User: How can a nanobody grip a site that combines the backbone of a beta strand, greasy side chains and charges of both signs? The target is the ribosomal protein S18 acetylase RimI from Hyphomicrobiales.

Target: MSAVVIDIRYAEHSDATAIADVHERSWSEAYAGILPAVALRQMVARHGPRHWVEVIGRRRNVLVLEVGGVIAGYATFGVARQRSHARTAEIYELYLLPEYQGIGGGRLLFEETCRTLKERGFTRLIVRALTENARALEFYERRGGEIRSMAQTLFGERRMPVAVFSFKL

Starting nanobody: QLQLVESGGGLVQAGGSMRLSCAASGFTDTDILGWHRQAPGKQRELVAKIWGGSTYYDDSVKGRFTISRDNTKNTVYLQMNSLKVEDTAVYYCAALKREGYFYVLYWGQGTQVTVSS

Modelled complex:
Amino acid sequence: MSAVVIDIRYAEHSDATAIADVHERSWSEAYAGILPAVALRQMVARHGPRHWVEVIGRRRNVLVLEVGGVIAGYATFGVARQRSHARTAEIYELYLLPEYQGIGGGRLLFEETCRTLKERGFTRLIVRALTENARALEFYERRGGEIRSMAQTLFGERRMPVAVFSFKL
Amino acid sequence: QLQLVESGGGLVQAGGSMRLSCAASGFTDTDILGWHRQAPGKQRELVAKIWGGSTYYDDSVKGRFTISRDNTKNTVYLQMNSLKVEDTAVYYCAALKREGYFYVLYWGQGTQVTVSS
């Protein structure tokens, strides 16, 4: 029997390369066959280590899931991007390496993000998930998310339908 | 004191059935228990998990596999029916347990399941 410690902490600049790897691998696994291959490659190319150094360095808005010293996942969050009620937060991204999905790390990362946002005074959380991403839809439904509306998001030049989940913090 | 010990693996013909067992000593209903598998050259993937009164199955095994737990024996089972060659893998018992301020993921040693055509 082996054992691996799971920790959730704020990202540091030294994590930037590992987070970029999580982004690339999780997006390639999740969105192959859903998004055009060229658009997917361009999005991955724009989210390299330098991008993450900039994101991490601005605000404490990135949490990492560390499993046995490996950065296995991350969440990005902040104030809701669209018109919203006062004190509404948003999780912009929540992704895990494919081999670390299903071990409960996603739930833990989501819960710690919610706790962090609640401590900052937010009372509501929204999450956008592509309607074609069945795993994400199931994940957020299981976390108690209620679909508030349907919307669209741009991915390159393509408008993709999204479900907008709402959670009470 | 904590243990995860898999048993019940082996060779089976396609279309057959097999039951895996995991002796999960020291784990309770508050822990998430489950089965993962790893085929040669592939990444380890979730098969099924059980926590409290809830279960979850990967789409590739829904309707064919059933996870269950006997709390009196501290044992988790995976009943695998209508087995396919694609189910060939090492099957690992796993447990996610809260220990103080953090979570610990425990892995068993694994048991080989081979499905022949």

Advisor: It starts by pairing backbones. With each chain numbered sequentially, binder Y103, L105 and W107 hydrogen-bond to target I6, V4 and S2, while packing against target I103 or L108. All structures and binding outcomes here are computed predictions, not measurements. Each trial edits the template, meaning the best design so far.

User: Suppose the binder gets Y101R in CDR3. Is that an upgrade?

Advisor: Yes, a predicted upgrade. Y101 has no steady partner, whereas arginine forms a salt bridge with target D7. That charge pairing probably outweighs the lost contact between binder V104 and target A3. Y101R joins the template.

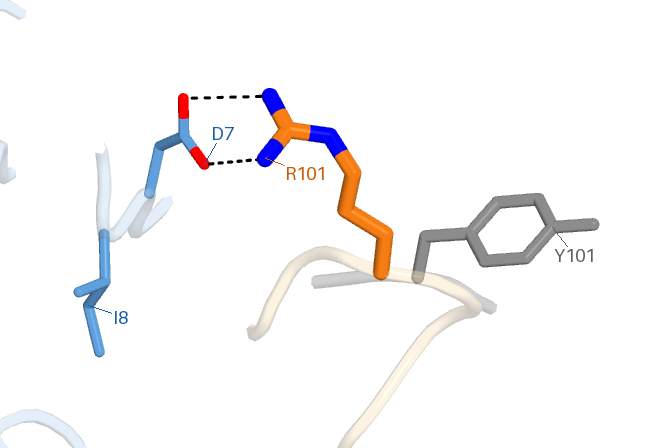
Y101R, with the old side chain gray, the new one orange, and target D7 and I8 blue. Here and below, any dashes link polar atoms that lie close in one sampled model; a bond that most other predictions lack is treated as absent in the text.

User: Is the F102N variant a weaker or stronger partner?

Advisor: Weaker, the prediction suggests. This CDR3 phenylalanine lies against target V5 and D7. Smaller, polar asparagine reaches only V5, so it likely fits the strand less well.

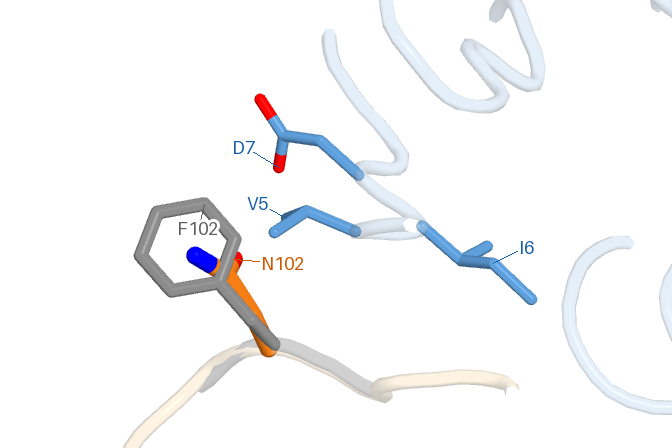
F102N beside target V5, I6 and D7.

User: Is the F102G version a better binder than the template?

Advisor: No, it is predicted to be poorer. Glycine gives up the packing on target V5 and D7 and only grazes I6. Binder V104 regains target A3, apparently too little to replace the ring.

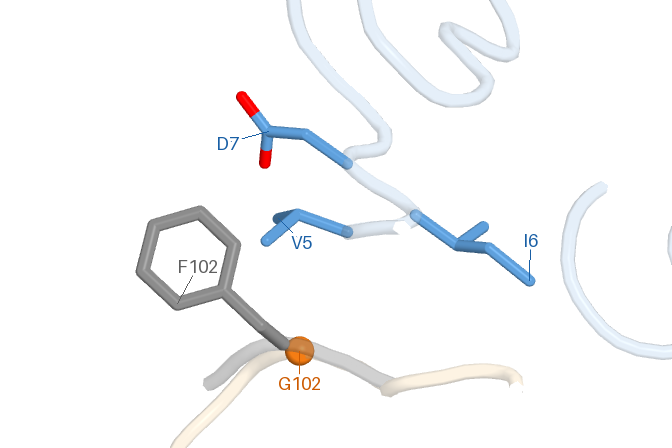
F102G beside target V5, I6 and D7.

User: How does I32E, in CDR1, change binding?

Advisor: It boosts predicted binding. Isoleucine merely brushes target R107, while glutamate forms a salt bridge with that helix residue, a plausible source of the gain. A second bridge appears between binder R98 and target E112. I32E joins Y101R in the template.

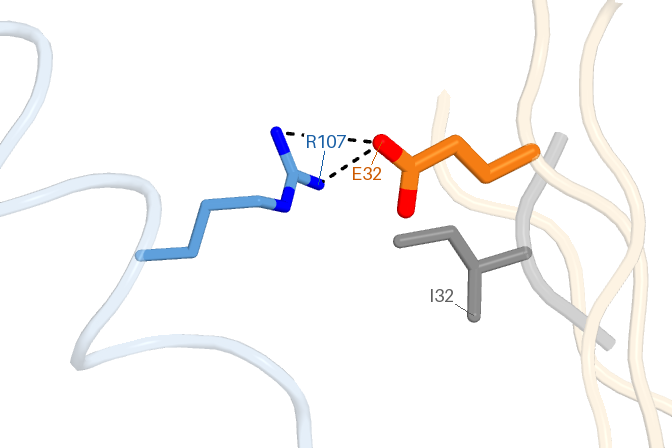
I32E beside target R107.

User: Up, down or flat: binding after E32Y?

Advisor: Flat, as modelled. The bridges to target R107 and E112 disappear, and tyrosine only skims target G102 and I103. However, binder W51 now settles against target G104, R107 and L108, which may compensate. The template keeps E32.

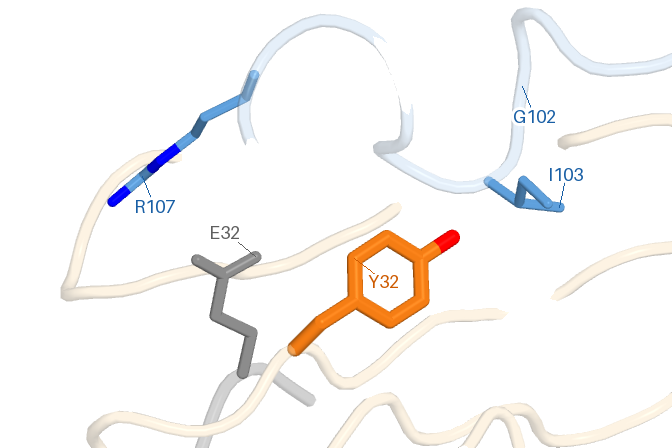
E32Y with target G102, I103 and R107.

User: Does F102H leave the target bound more firmly?

Advisor: No, less firmly, by prediction. Histidine keeps target V5 but loses D7, and the salt bridges from binder R98 and R101 go too. A smaller, more polar ring seems a poor substitute here.

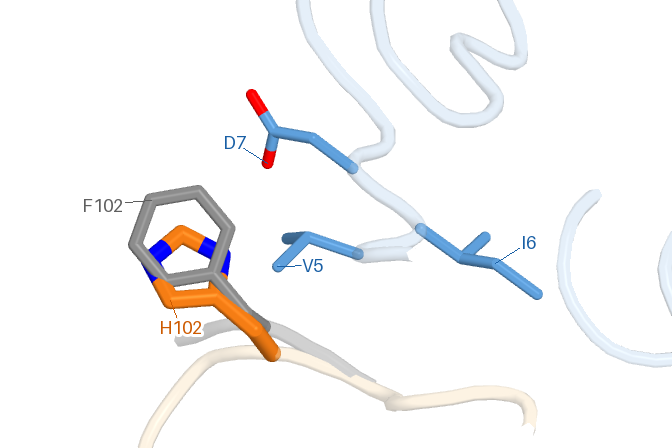
F102H beside target V5, I6 and D7.

User: Suppose R98L goes into CDR3. Is that an upgrade?

Advisor: No, the prediction is more of a wash. Arginine pairs with target E112 but also sits near the positive target R115, so attraction and repulsion may cancel. Leucine makes no lasting contact, while binder L105 picks up target I6. R98 stays.

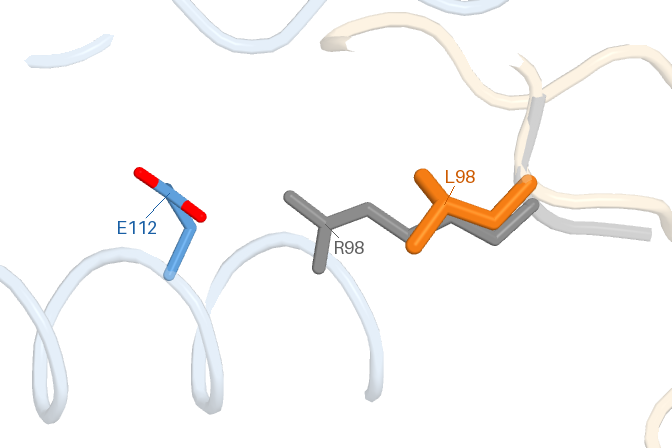
R98L beside target E112.

User: Is the R98Y variant a weaker or stronger partner?

Advisor: Apparently neither, as computed. Tyrosine loses both the bridge to target E112 and the proximity to R115, finding no steady partner. Again, the bridge seems to add little overall, and the template is unchanged.

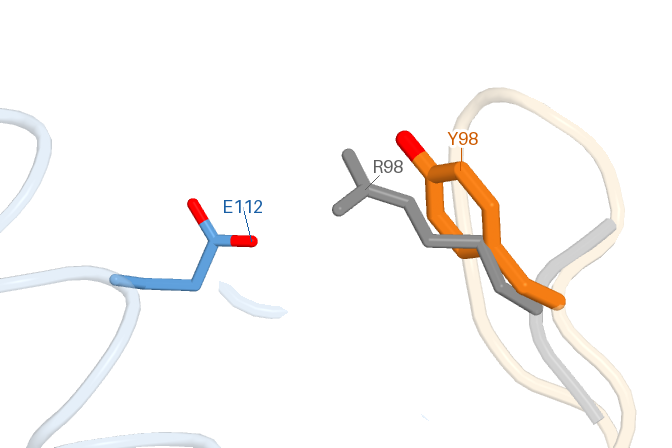
R98Y beside target E112.

User: Does R101K make a better binder?

Advisor: No, the two are predicted to be on par. Lysine keeps the bridge to target D7 and adds a hydrogen bond to the backbone of target I8, while binder R98 loses its bridge. Either positive side chain seems to serve. R101 stays.

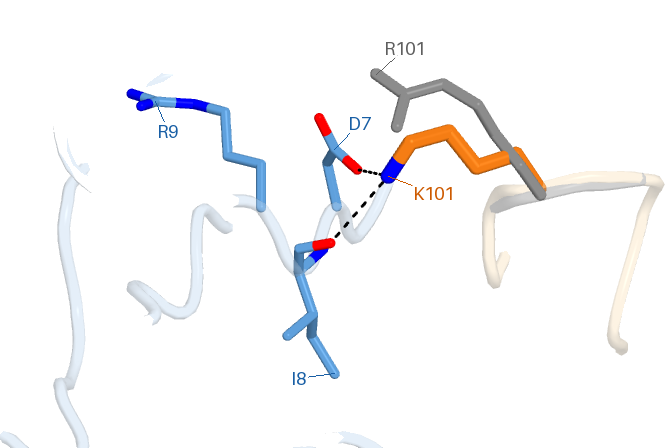
R101K with target D7, I8 and R9.

User: What does L96K, in CDR3, do to binding?

Advisor: It sharply erodes predicted binding. Leucine rests against target L108. Lysine keeps that contact and hydrogen-bonds to the backbone of target I103, but brings a positive charge close to target R107. Repulsion and a poor fit in this greasy spot probably dominate.

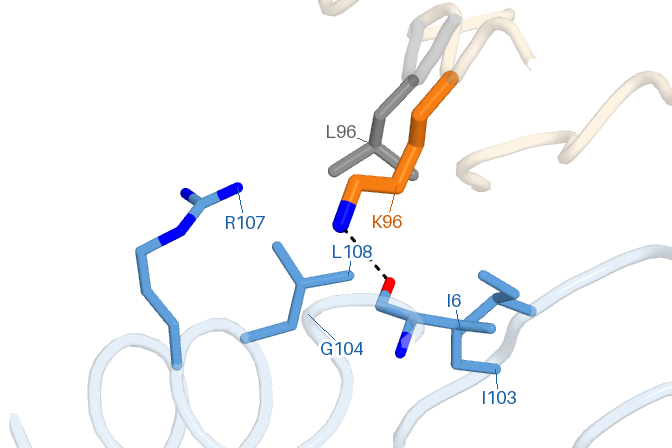
L96K among target I6, I103, G104, R107 and L108.

User: Up, down or flat after L105D, also in CDR3?

Advisor: Down, by prediction. The backbone bond to target V4 survives, but the side chain trades target I103 for I6. Aspartate likely suits these nonpolar neighbours poorly, and a new backbone bond between binder L46 and target G102 does not rescue it.

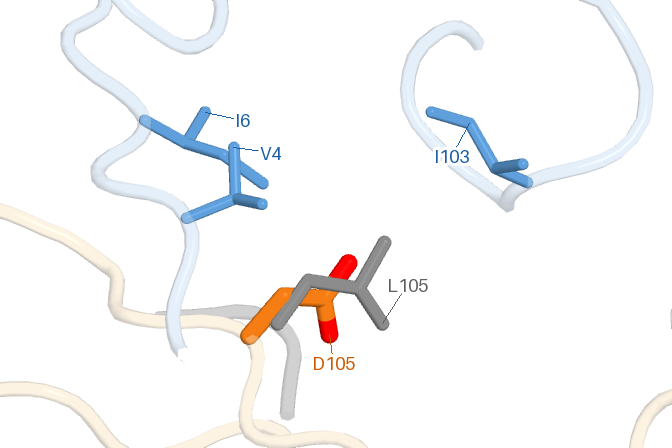
L105D with target V4, I6 and I103.

User: Does the binder hold on more firmly with Y103L?

Advisor: No, a looser hold is expected. In this CDR3 position, leucine retains the backbone bond to target I6 and the contact with L108. It loses tyrosine's packing and hydrogen bond with target E112, and binder R98's bridge also goes. The ring's reach and its hydroxyl may both help.

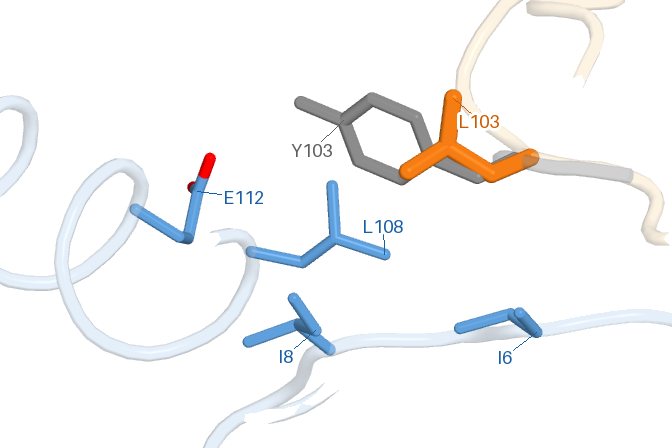
Y103L with target I6, I8, L108 and E112.

User: Would swapping in L96W be an upgrade?

Advisor: No, a large predicted downgrade. Tryptophan leaves target L108 to lie against I103 and hydrogen-bond to its backbone, and binder R98 loses its bridge. The double ring is probably too bulky for leucine's place.

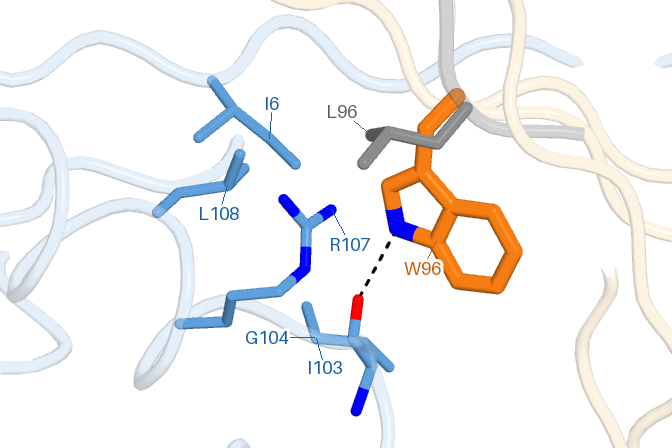
L96W among target I6, I103, G104, R107 and L108.

User: Is the F102W variant weaker or stronger?

Advisor: Weaker, as modelled. Tryptophan lies against target V5 and D7 just as phenylalanine does. Only binder R98's seemingly dispensable bridge is lost, so the contacts don't explain the drop. The position may prefer phenylalanine's particular size and shape.

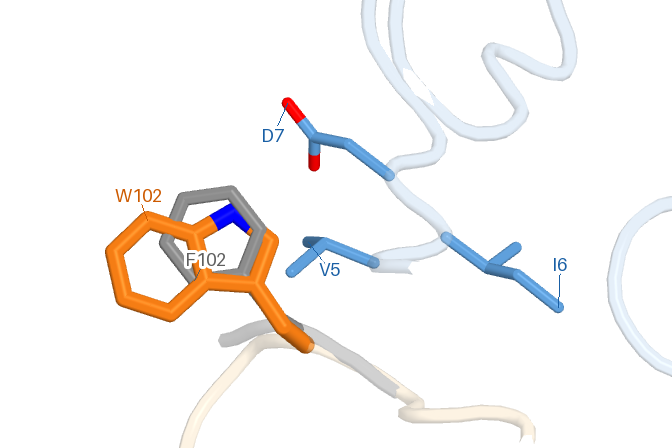
F102W beside target V5, I6 and D7.

User: Is the L96F version better than the template?

Advisor: No, it is expected to be a poorer binder. Phenylalanine keeps target L108 and adds I6, while binder R98's bridge drops out. These contacts offer no clear cause, though a flat ring may fit less well than branched leucine.

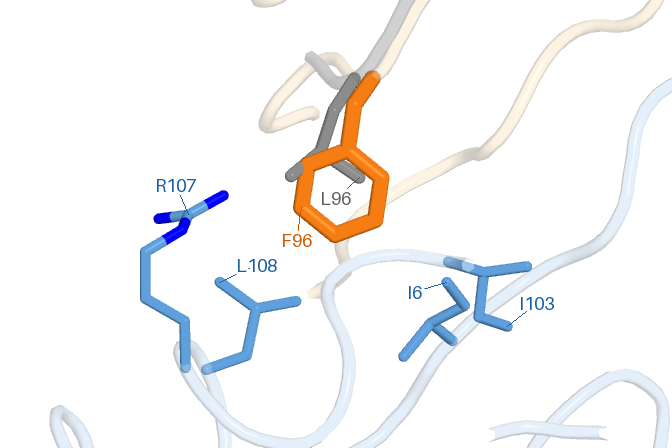
L96F among target I6, I103, R107 and L108.

User: How does T30D change binding?

Advisor: It leaves predicted binding about as it is. Neither residue at this CDR1 position steadily touches the target, so the added charge appears to have no partner. Binder R98's bridge is lost without evident cost. T30 stays.

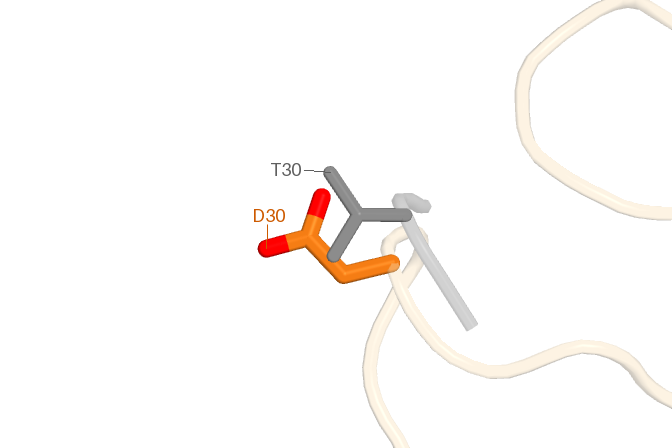
T30D, with no target residue close enough to draw.

User: Which design comes out best overall?

Advisor: The template carrying I32E/Y101R. It is predicted to bind far better than the start, with a confidently modelled interface.

Final nanobody: QLQLVESGGGLVQAGGSMRLSCAASGFTDTDELGWHRQAPGKQRELVAKIWGGSTYYDDSVKGRFTISRDNTKNTVYLQMNSLKVEDTAVYYCAALKREGRFYVLYWGQGTQVTVSS

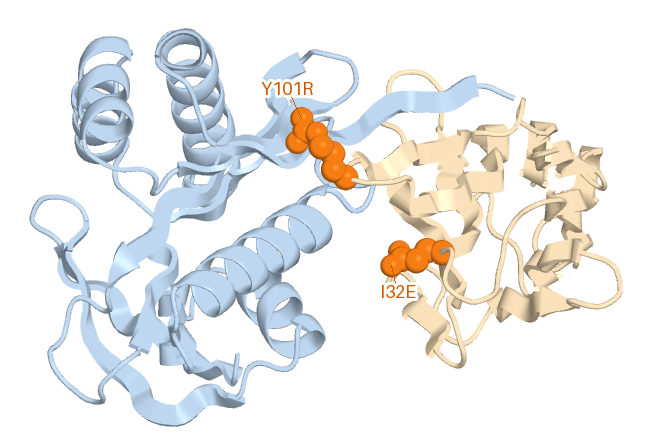
The final complex, with the target pale blue, the binder pale orange, and the I32E/Y101R side chains as orange spheres.

User: What does this target want from a binder?

Advisor: The predictions favor backbone pairing through binder positions 103, 105 and 107, supported by well-fitted side chains. Leucine at 96 beats both charge and aromatic bulk, and phenylalanine at 102 beats asparagine, glycine, histidine and tryptophan. Tyrosine at 103 reaches target E112, and leucine at 105 suits its nonpolar neighbours.

Around that core, they favor complementary charges: arginine or lysine at binder 101 for target D7, and glutamate at binder 32 for target R107, although tyrosine does about as well with different contacts. Binder positions 30 and 98 tolerate the edits tried, so a visible salt bridge need not mean a gain. The things to avoid are replacing binder F102, shortening Y103 to leucine, putting aspartate at 105 and, above all, placing lysine or tryptophan at 96.